# Walking an antibody Fv through substitutions against a TIGR02301 family protein

The target is a TIGR02301 family protein from *Telmatospirillum siberiense*.

Target sequence: MVVALAAFRFFAVGATAQAQVNDPLIYYQVLYLSFLERTACGDDVKDWRDNLRTIRDILVVDMGRRDQDLSAIEGRAADLQREMPCDSDTRRDLLAVTTGEPRRALAWFGTLKTVQTP

Starting antibody Fv, with VH and VL each numbered sequentially from its first residue: VH: EVQLQQSGPELEKPGASVKISCKASGYPFTIYSMNWVKQSNGKSLEWIGNISPRSGKTSYNQKFKGRATLTVDKSSSTAYMQLKSLTSEDSAVYYCARSLLFYFDLHYWGQGTTLTVSS VL: DIQMTQSPASLSASVGETVTITCRASKNIRRYLAWYQQKQGKSPQLLVYNTDTLTEGVPSRFSGSGSGTQFSLKINSLQPEDFGSYYCQHTLNKPITFGGGTKLEIK

The two are predicted to dock like this:
């Protein structure tokens, strides 16, 4: 039992934390796609651009993501956007699910700054 | 935190139908697609299809089209997969799994539902 | 449909070793490939996406590489919790398909 507790602590730290934790980088993917689609279709994107720049900095500077991770996500979003005409059902769905963004996302990312280890 | 809680094990006879549920908790339910995956013999993984909770729009793997039906109940944040005309080859573990809308990485998985189809 | 061919099907290794699992796609999938880890009796968990982006909380001893049709998952300095099954999956388009899996066993 005592040895099992030590082994349990070792396994529990690794498995539980990585299995069910929200990955903020995943949220960034859909935000960036919406930004690109809005830009391509002539929407006013000043608020999107400013907030996404801040979110990107949080991911890289505060959460330790590699710049190349962000660039890969941005590249994938560009590929998807090129297949998303401004009058498509796909665009309408994307805009609907990103209503209220990016401000809601920025508030949430602000709470996710890197946890300091004691 | 995201959790996907699936309904319990099912035992059915050939020719019957089964409906498996997947209750999502954690926000946001509507920004994701719910996917369903079959695992046979504890090894082979097959994508069945997905459903957008917001629009109800579905896509199916051709292998399952006509036999699988995906639905959602937004008020309870629950997705369903119905599989009809069961055979013993449908004996497997079935997972629900979430991806972002328009993406196919499966970020969060349910615990699985074992289906046994036997004469 | 894009077929994913994964090798080896089974691999035995000791704690501390470095192992590599490979995955081949029947068509160019660019960098749109994910890796999953499935421990005995558990559901799969996303480990890597976009070829080399680690899911939050995944240790840096895991690394992915490749592009086009050839991809690898490398696990440096194996730990006891790394044993289990690994699956690749293309994320290019529908239908999504998986590799046949690699069972990584303790030697």
């Amino acid at each position: 039992m005592v040895v099992a507790l030590a082994a349990f602590r070792f396994f529990a730290v690794g498995a539980t934390a990585q299995a069910q934790v929200n990955d903020p980088l995943i949220y960034y993917q859909v935000l960036y796609l919406s930004f690109l689609e809005r830009t391509a279709c002539g929407d006013d994107v000043k608020d999107w651009r400013d907030n996404l720049r801040t979110i990107r900095d949080i991911l890289v500077v505060d959460m330790g993501r590699r710049d190349q991770d962000l660039s890969a996500i941005e590249g994938r979003a560009a590929d998807l956007q090129r297949e998303m005409p401004c009058d498509s059902d796909t665009r309408r769905d994307l805009l609907a699910v990103t209503t209220g963004e990016p401000r809601r996302a920025l508030a949430w990312f602000g709470t996710l700054k890197t946890v300091q280890t004691p | 935190e995201v959790q996907l809680q699936q309904s319990g094990p099912e035992l059915e006879k050939p020719g019957a139908s089964v409906k498996i549920s997947c209750k999502a908790s954690g926000y946001p339910f509507t920004i994701y697609s719910m996917n369903w995956v079959k695992q046979s013999n504890g090894k082979s993984l097959e994508w069945i299809g997905n459903i957008s909770p917001r629009s109800g729009k579905t896509s199916y793997n051709q292998k399952f089209k006509g036999r699988a039906t995906l639905t959602v109940d937004k008020s309870s944040s629950t997705a369903y997969m119905q599989l009809k005309s069961l055979t013993s080859e449908d004996s497997a573990v079935y997972y629900c799994a979430r991806s972002l809308l328009f993406y196919f990485d499966l970020h969060y998985w349910g615990q699985g539902t074992t289906l046994t189809v036997s004469s | 449909d894009i077929q994913m061919t994964q090798s080896p099907a089974s691999l035995s290794a000791s704690v501390g070793e470095t192992v590599t699992i490979t995955c081949r796609a029947s068509k160019n999938i660019r960098r749109y490939l994910a890796w999953y880890q499935q421990k005995q009796g558990k559901s799969p968990q996303l480990l890597v996406y976009n070829t080399d982006t680690l899911t939050e909380g995944v240790p840096s001893r895991f690394s992915g590489s490749g592009s086009g049709t050839q991809f690898s998952l490398k696990i440096n300095s194996l730990q006891p919790e790394d044993f289990g099954s690994y699956y690749c999956q293309h994320t290019l388009n529908k239908p999504i398909t998986f590799g046949g899996g690699t069972k990584l066993e303790i030697k």

Every structure and every binding outcome described here was computed from modelled complexes of the two partners; none was measured.

## Step 1: VH S52D + R54V + F102S + Y103F

Upon VH S52D + R54V + F102S + Y103F, the complex with the target was predicted to form far less readily than with the starting design, which therefore stayed in place.

S52 and R54 sit in CDR-H2, F102 and Y103 in CDR-H3. In the starting design, S52 had no steady partner, while R54 formed a salt bridge with target D93 and touched A96. F102 lay against target T90 and L94. The side chain of Y103 hydrogen-bonded to the backbone of target Q29 and also contacted Q29, R76 and L80.

The model could not place the variant reliably on the target, so its new contacts cannot be read. One plausible reason for the loss is that F102S put a small polar side chain where a large aromatic one had met L94. With four substitutions made together, though, the blame cannot be assigned.

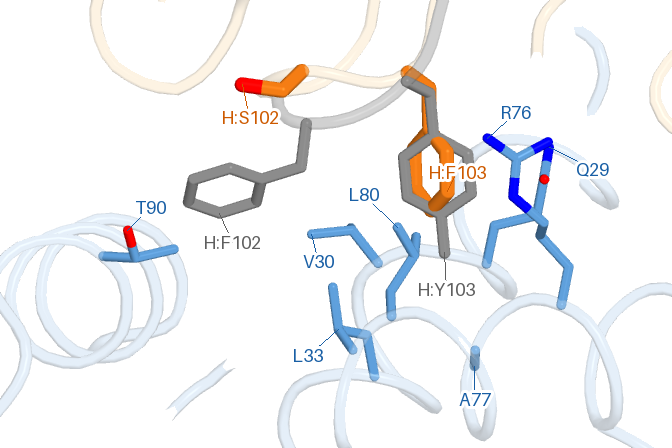
VH Y103F and F102S, with the variant laid onto the earlier design's pose; old side chains are gray, new ones orange, and target residues, including Q29, L80 and T90, blue. The close-ups each come from a single predicted structure, whose polar contacts are dashed; some don't hold up in repeat predictions, and the text doesn't count them.

## Step 2: VH K57R

The affinity conferred by VH K57R was predicted to exceed that of the best design so far, so R57 was carried forward.

Position 57 is in CDR-H2. K57 had made no steady contact with the target, whereas R57 formed a salt bridge with target D89. Both side chains are positively charged, but arginine's is longer and spreads its charge over a broader group, which may have helped it engage this acid.

Contacts also appeared away from the substitution: VH E1 touched target A19, VH V2 and target Q20 hydrogen-bonded backbone to backbone, and VH Q111 touched target A15.

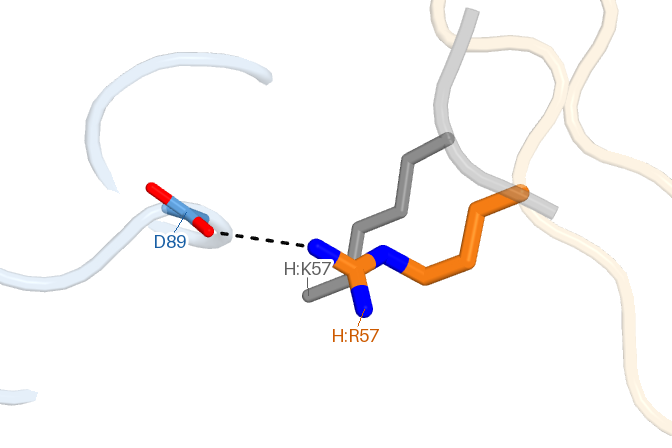
VH K57R beside target D89.

## Step 3: VH S52I

Grafting VH S52I onto the best design so far was predicted to loosen its grip on the target, and S52 was kept.

This CDR-H2 serine had no steady partner on the target. Isoleucine, though larger, only grazed target D93, and the contact between VH Q111 and target A15 disappeared. A plausible reading is that a greasy side chain gains little from brushing against a charged residue.

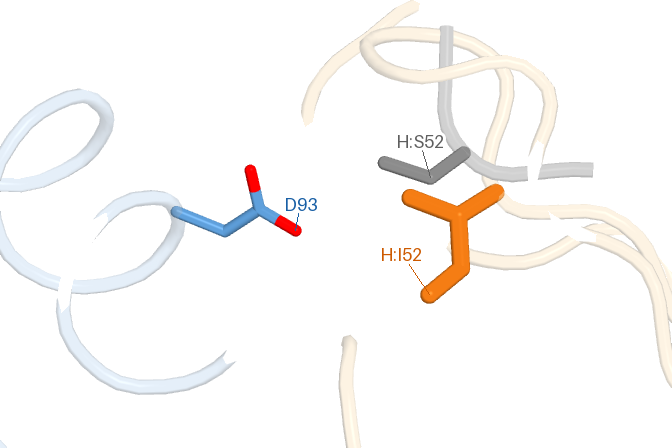
VH S52I near target D93.

## Step 4: VH F102M + F104Y with VL Y32F + T91V

In comparison to the best design so far, the binder carrying VH F102M + F104Y and VL Y32F + T91V was predicted to show a large loss of affinity for the target. None of the four was kept.

In CDR-H3, F102 had nestled among target L33, M84, T90 and L94; M102 kept only L33 and T90. F104 had grazed target R76, and Y104 made no steady contact. In CDR-L1, Y32 had touched R76 and hydrogen-bonded to D79. F32 lost that hydrogen bond, as it has no hydroxyl, but lay against R76, D79 and L80. In CDR-L3, the backbone of T91 had hydrogen-bonded to R76, and V91 only skimmed that residue.

The binder also shifted on the target. It gained a salt bridge from VH D105 to R76, but lost the contacts of VH V2 and Q111 near the start of the target, along with a backbone hydrogen bond from VH W109 to Q20. The weaker burial of residue 102 may have contributed, but this step cannot separate it from the other changes.

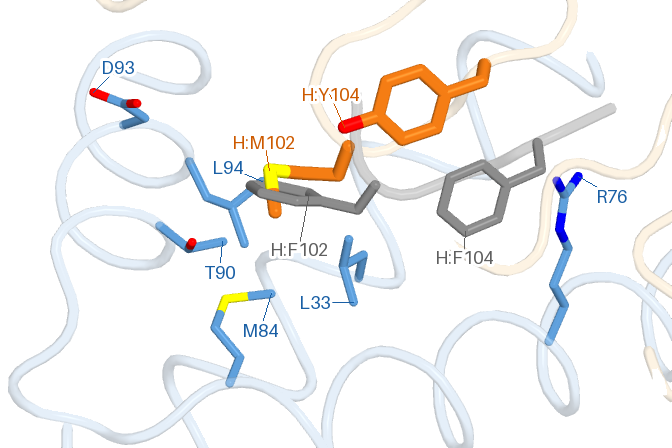
VH F102M and F104Y among target L33, R76, M84, T90 and L94.

## Step 5: VH Y103F

Upon VH Y103F, the complex was predicted to form far less readily than with the best design so far, so Y103 remained.

This CDR-H3 substitution removes a single hydroxyl. In the design it was made from, Y103 lay against target Q29 and L80, without the steady hydrogen bond to the Q29 backbone seen in the starting design. F103 kept both neighbors and added L33 and R76. Nearby, VH F102 reached L80, and VH Y108 contacted N22 and hydrogen-bonded to its backbone. The contacts of VH E1, V2 and Q111 were lost.

Those distant losses aside, the contacts around residue 103 do not explain so large a predicted drop.

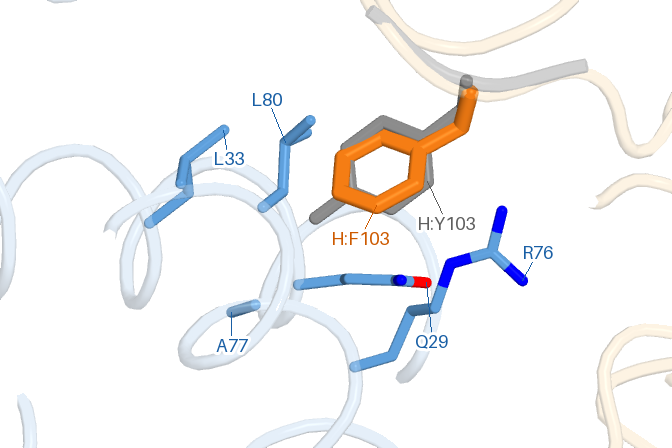
VH Y103F with target Q29, L33, R76, A77 and L80.

## Step 6: VH I31F + S52I + L100A with VL T53I

The affinity conferred by VH I31F + S52I + L100A and VL T53I was predicted to exceed that of the best design so far. All four were carried forward, alongside R57.

In CDR-H1, I31 had touched target V30 and V97; the larger F31 also reached Y27 and T98. In CDR-H2, I52 now settled against target D93. In CDR-H3, L100 had lain on I26 and Q29, while the much smaller A100 made only slight contacts there. In CDR-L2, T53 had touched D69, and I53 added I73.

Elsewhere, VH S55 hydrogen-bonded to D93 and VH L101 met L94, while the contacts of VH E1, V2 and Q111 were lost. The added hydrophobic surface at positions 31 and 53 is a reasonable candidate for the gain, but the substitutions came together. S52I had been unfavorable alone, so its value may depend on its companions.

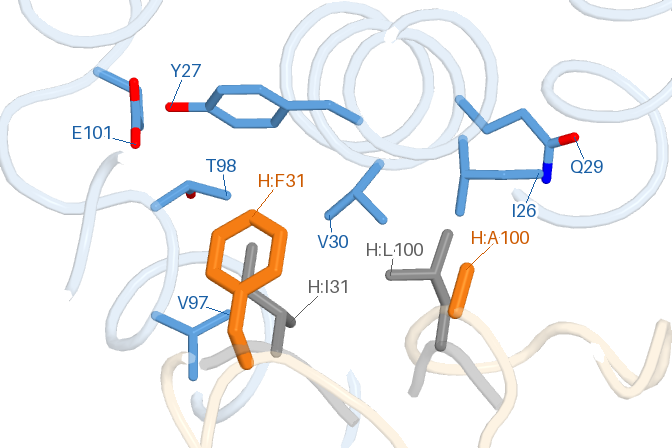
VH I31F and L100A near target I26, Y27, Q29, V30 and V97.

## Step 7: VH Y32I

Grafting VH Y32I onto the best design so far was predicted to leave its grip on the target about unchanged, and Y32 stayed.

In CDR-H1, Y32 had only brushed target I26, and I32 had no steady contact. Since the tyrosine had contributed little, its loss plausibly cost little.

The pose nevertheless moved. VH R57 gained a salt bridge with D89, VH A100 met Q29, and VL Y49 exchanged its contact with I26 for a hydrogen bond to D69. In return, VH L101 lost L94 and VH F102 lost M84.

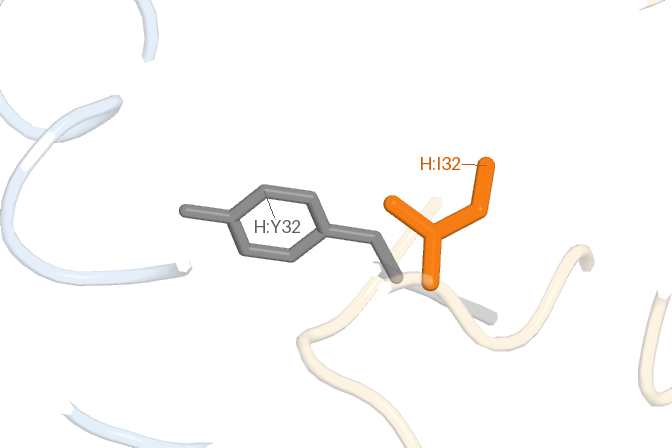
VH Y32I, with the old binder laid onto the new pose; no target residue is close enough to be drawn.

## Step 8: VH F31Y + R54Y + Y103F with VL R31I

In comparison to the best design so far, the binder carrying VH F31Y + R54Y + Y103F and VL R31I was predicted to show no appreciable change in affinity for the target. The earlier residues were retained.

F31 had touched target Y27, V30, V97 and T98. Y31 kept V97, hydrogen-bonded to its backbone, and formed hydrogen bonds with E101 and R104. At position 54, arginine and tyrosine both lay against A96 and V97. F103 lost the hydrogen bond to the Q29 backbone but reached L33 and A77. VL residue 31, in CDR-L1, only grazed A72 in either form.

VH R57 gained a salt bridge with D89, while VH F102 lost L33 and M84, and VL N50 lost its hydrogen bond to the A72 backbone. New polar contacts may have offset lost ones, which could hide a cost from Y103F.

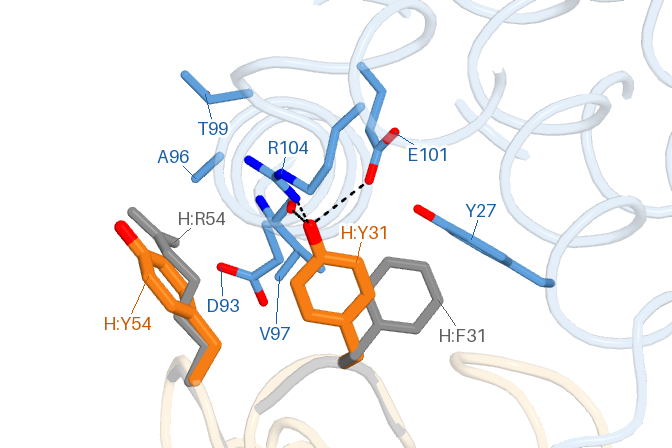
VH F31Y and R54Y, with the old binder laid onto the new pose, near target Y27, A96, V97, E101 and R104.

## Step 9: VL D52Y

Upon VL D52Y, the complex was predicted to form about as readily as with the best design so far, and D52 was kept.

In CDR-L2, D52 had bonded to target R66 twice over, through a backbone hydrogen bond and a side-chain salt bridge, but its negative charge also sat close to target D69. Y52 kept the backbone hydrogen bond and gave up the salt bridge. VL N50 also lost its hydrogen bond to the A72 backbone. Losing an attraction to R66 while relieving a repulsion from D69 may roughly balance.

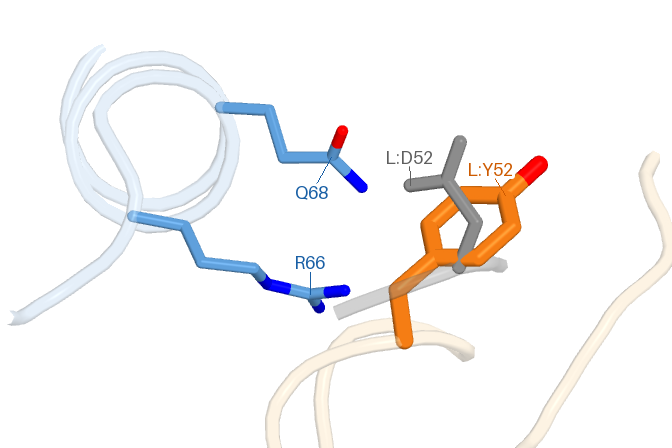
VL D52Y near target R66 and Q68.

## Step 10: VH R54V

The affinity conferred by VH R54V was predicted to exceed that of the best design so far, so V54 was carried forward.

In this design, the CDR-H2 arginine no longer formed the salt bridge with D93 seen at the start; it lay against target A96 and V97. The smaller V54 touched D93 and V97. A compact hydrophobic side chain probably suits V97 better than an arginine whose charge is unpaired. Because this substitution was made alone, the predicted gain belongs to it.

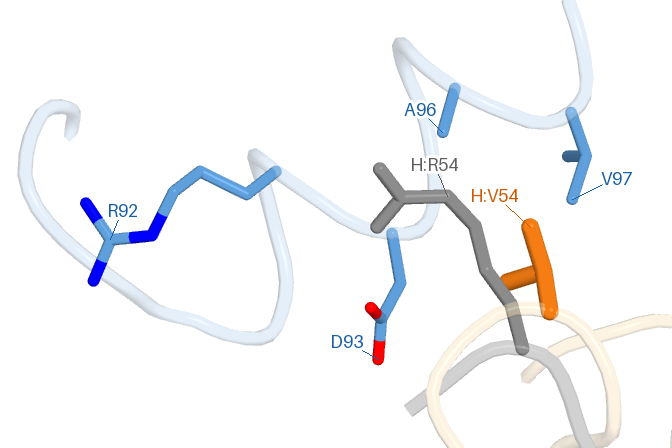
VH R54V near target D93, A96 and V97.

## Step 11: VH H107Y with VL N50L + I53A + T91S

Grafting VH H107Y and VL N50L + I53A + T91S onto the best design so far was predicted to leave its grip on the target about unchanged. None was adopted.

In CDR-H3, both H107 and Y107 lay against target I26. In CDR-L2, N50 had hydrogen-bonded to the backbone of A72; L50 instead touched A72, I73 and R76. I53 had covered D69 and I73, but the smaller A53 only skimmed R66 and D69. In CDR-L3, S91 lost the backbone hydrogen bond to R76 that T91 had made.

VH Y32 gained contact with I26, and the backbone of VL L54 let go of R65. Hydrophobic contact from L50 may have made up for what A53 gave away.

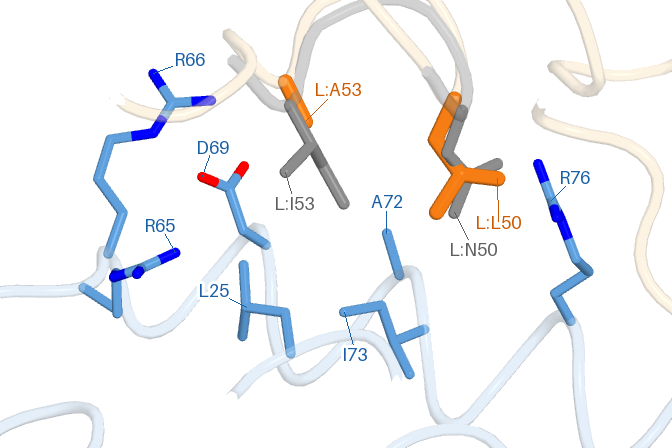
VL N50L and I53A near target R66, D69, A72, I73 and R76.

## Step 12: VH I52D + Y103F + F104Y with VL D52A

In comparison to the best design so far, the binder carrying VH I52D + Y103F + F104Y and VL D52A was predicted to show a large loss of affinity for the target, and it was set aside.

Before the change, VH I52 lay against target D93, VH Y103 held the Q29 backbone and touched Q29, R76 and L80, and VH F104 had no steady contact. VL D52 paired with R66 near D69. The model gave no dependable placement for the variant, so its contacts cannot be compared. An aspartate at VH 52 would bring negative charge towards D93, a likely source of repulsion, but Y103F and the others were changed too.

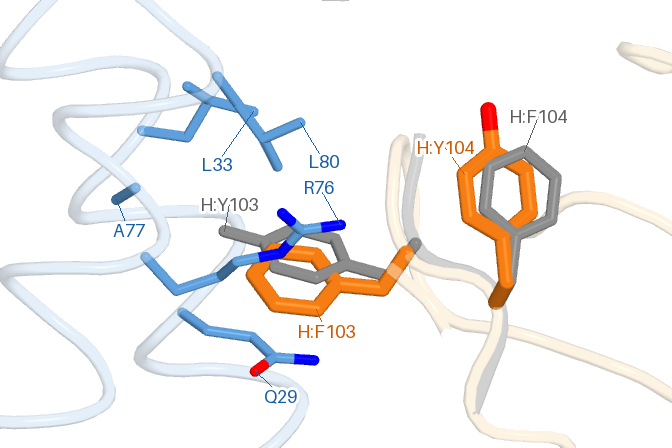
VH Y103F and F104Y, with the variant laid onto the earlier design's pose, near target Q29, L33, R76, A77 and L80.

## Step 13: VH Y108F with VL R30N + Y32E + D52Y

Upon VH Y108F and VL R30N + Y32E + D52Y, the complex was predicted to form about as readily as with the best design so far, which was left as it was.

In CDR-H3, Y108 had grazed target D23, while F108 lay against N22. In CDR-L1, R30 lost its salt bridge with D79 on becoming asparagine. Y32 had touched R76 and hydrogen-bonded to D79; E32 kept R76 and formed a salt bridge with it. Y52 again kept only the backbone hydrogen bond to R66.

VL N50 gained R76, while VH I52 lost D93 and the backbone of VL T91 lost R76. The new pairing of E32 with R76, opposite in charge, may have offset some of the losses.

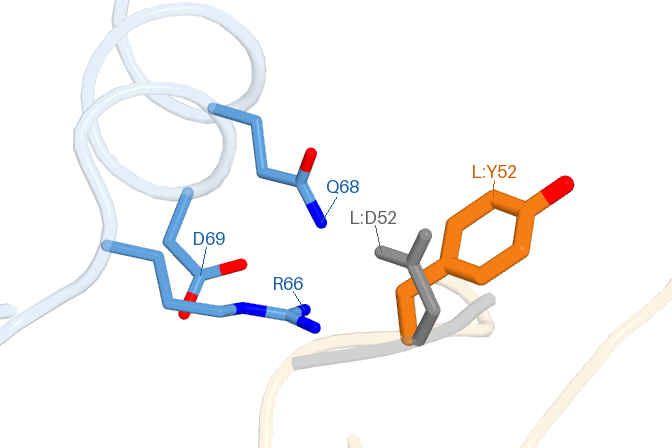
VL D52Y near target R66, Q68 and D69.

## Step 14: VL R30N

The affinity conferred by VL R30N was predicted to be about equal to that of the best design so far, and R30 was retained.

Alone this time, the substitution again removed the CDR-L1 salt bridge with target D79, leaving N30 only a slight contact. The charged pair apparently adds little here, although the contacts do not show why.

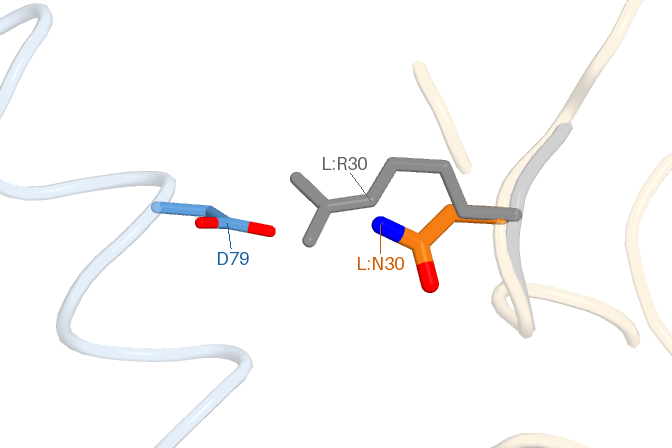
VL R30N near target D79, with the old binder laid onto the new pose.

## The final design

The best design overall is the one reached with VH R54V. It differs from the start by VH I31F, S52I, R54V, K57R and L100A and VL T53I, and its predicted affinity is far better than that of the starting design.

Final sequence: VH: EVQLQQSGPELEKPGASVKISCKASGYPFTFYSMNWVKQSNGKSLEWIGNIIPVSGRTSYNQKFKGRATLTVDKSSSTAYMQLKSLTSEDSAVYYCARSALFYFDLHYWGQGTTLTVSS VL: DIQMTQSPASLSASVGETVTITCRASKNIRRYLAWYQQKQGKSPQLLVYNTDILTEGVPSRFSGSGSGTQFSLKINSLQPEDFGSYYCQHTLNKPITFGGGTKLEIK

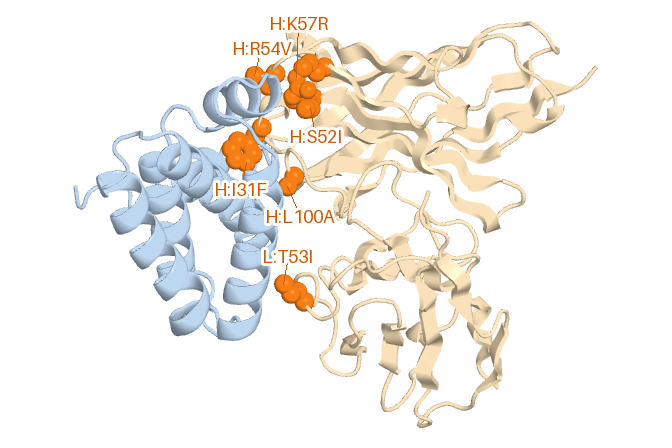
The whole final complex, with the target in pale blue, the binder in pale orange, and the side chains that differ from the start shown as orange spheres.

## What this target wants from a binder

The predictions favor a VH that combines hydrophobic contact with well-placed positive charge. Arginine at VH 57 suits the acidic pair D89 and D93, and valine at VH 54 suits V97; both gains were isolated. At VH 31, phenylalanine arrived in a favorable group and covers Y27, V30 and V97, while tyrosine was tolerated in another.

In CDR-H3, the predictions favor keeping a large aromatic side chain at VH 102, facing L33, M84, T90 and L94, though its replacements were tested only in groups. They also favor tyrosine at VH 103: phenylalanine alone was strongly unfavorable, yet one combination carrying it held level. VH 52 depends on context, since isoleucine lost alone but belonged to a group that gained. Aspartate there, close to D93, is best avoided, though it appeared only alongside Y103F.

VL looks more forgiving. Asparagine at VL 30 and tyrosine at VL 52 each left the prediction about level, so the salt bridges to D79 and R66 seem dispensable one at a time. VL 50, 53 and 91 tolerated a joint change, which does not show that each is free to vary. The broader lesson is that a visible contact is not always a valuable one.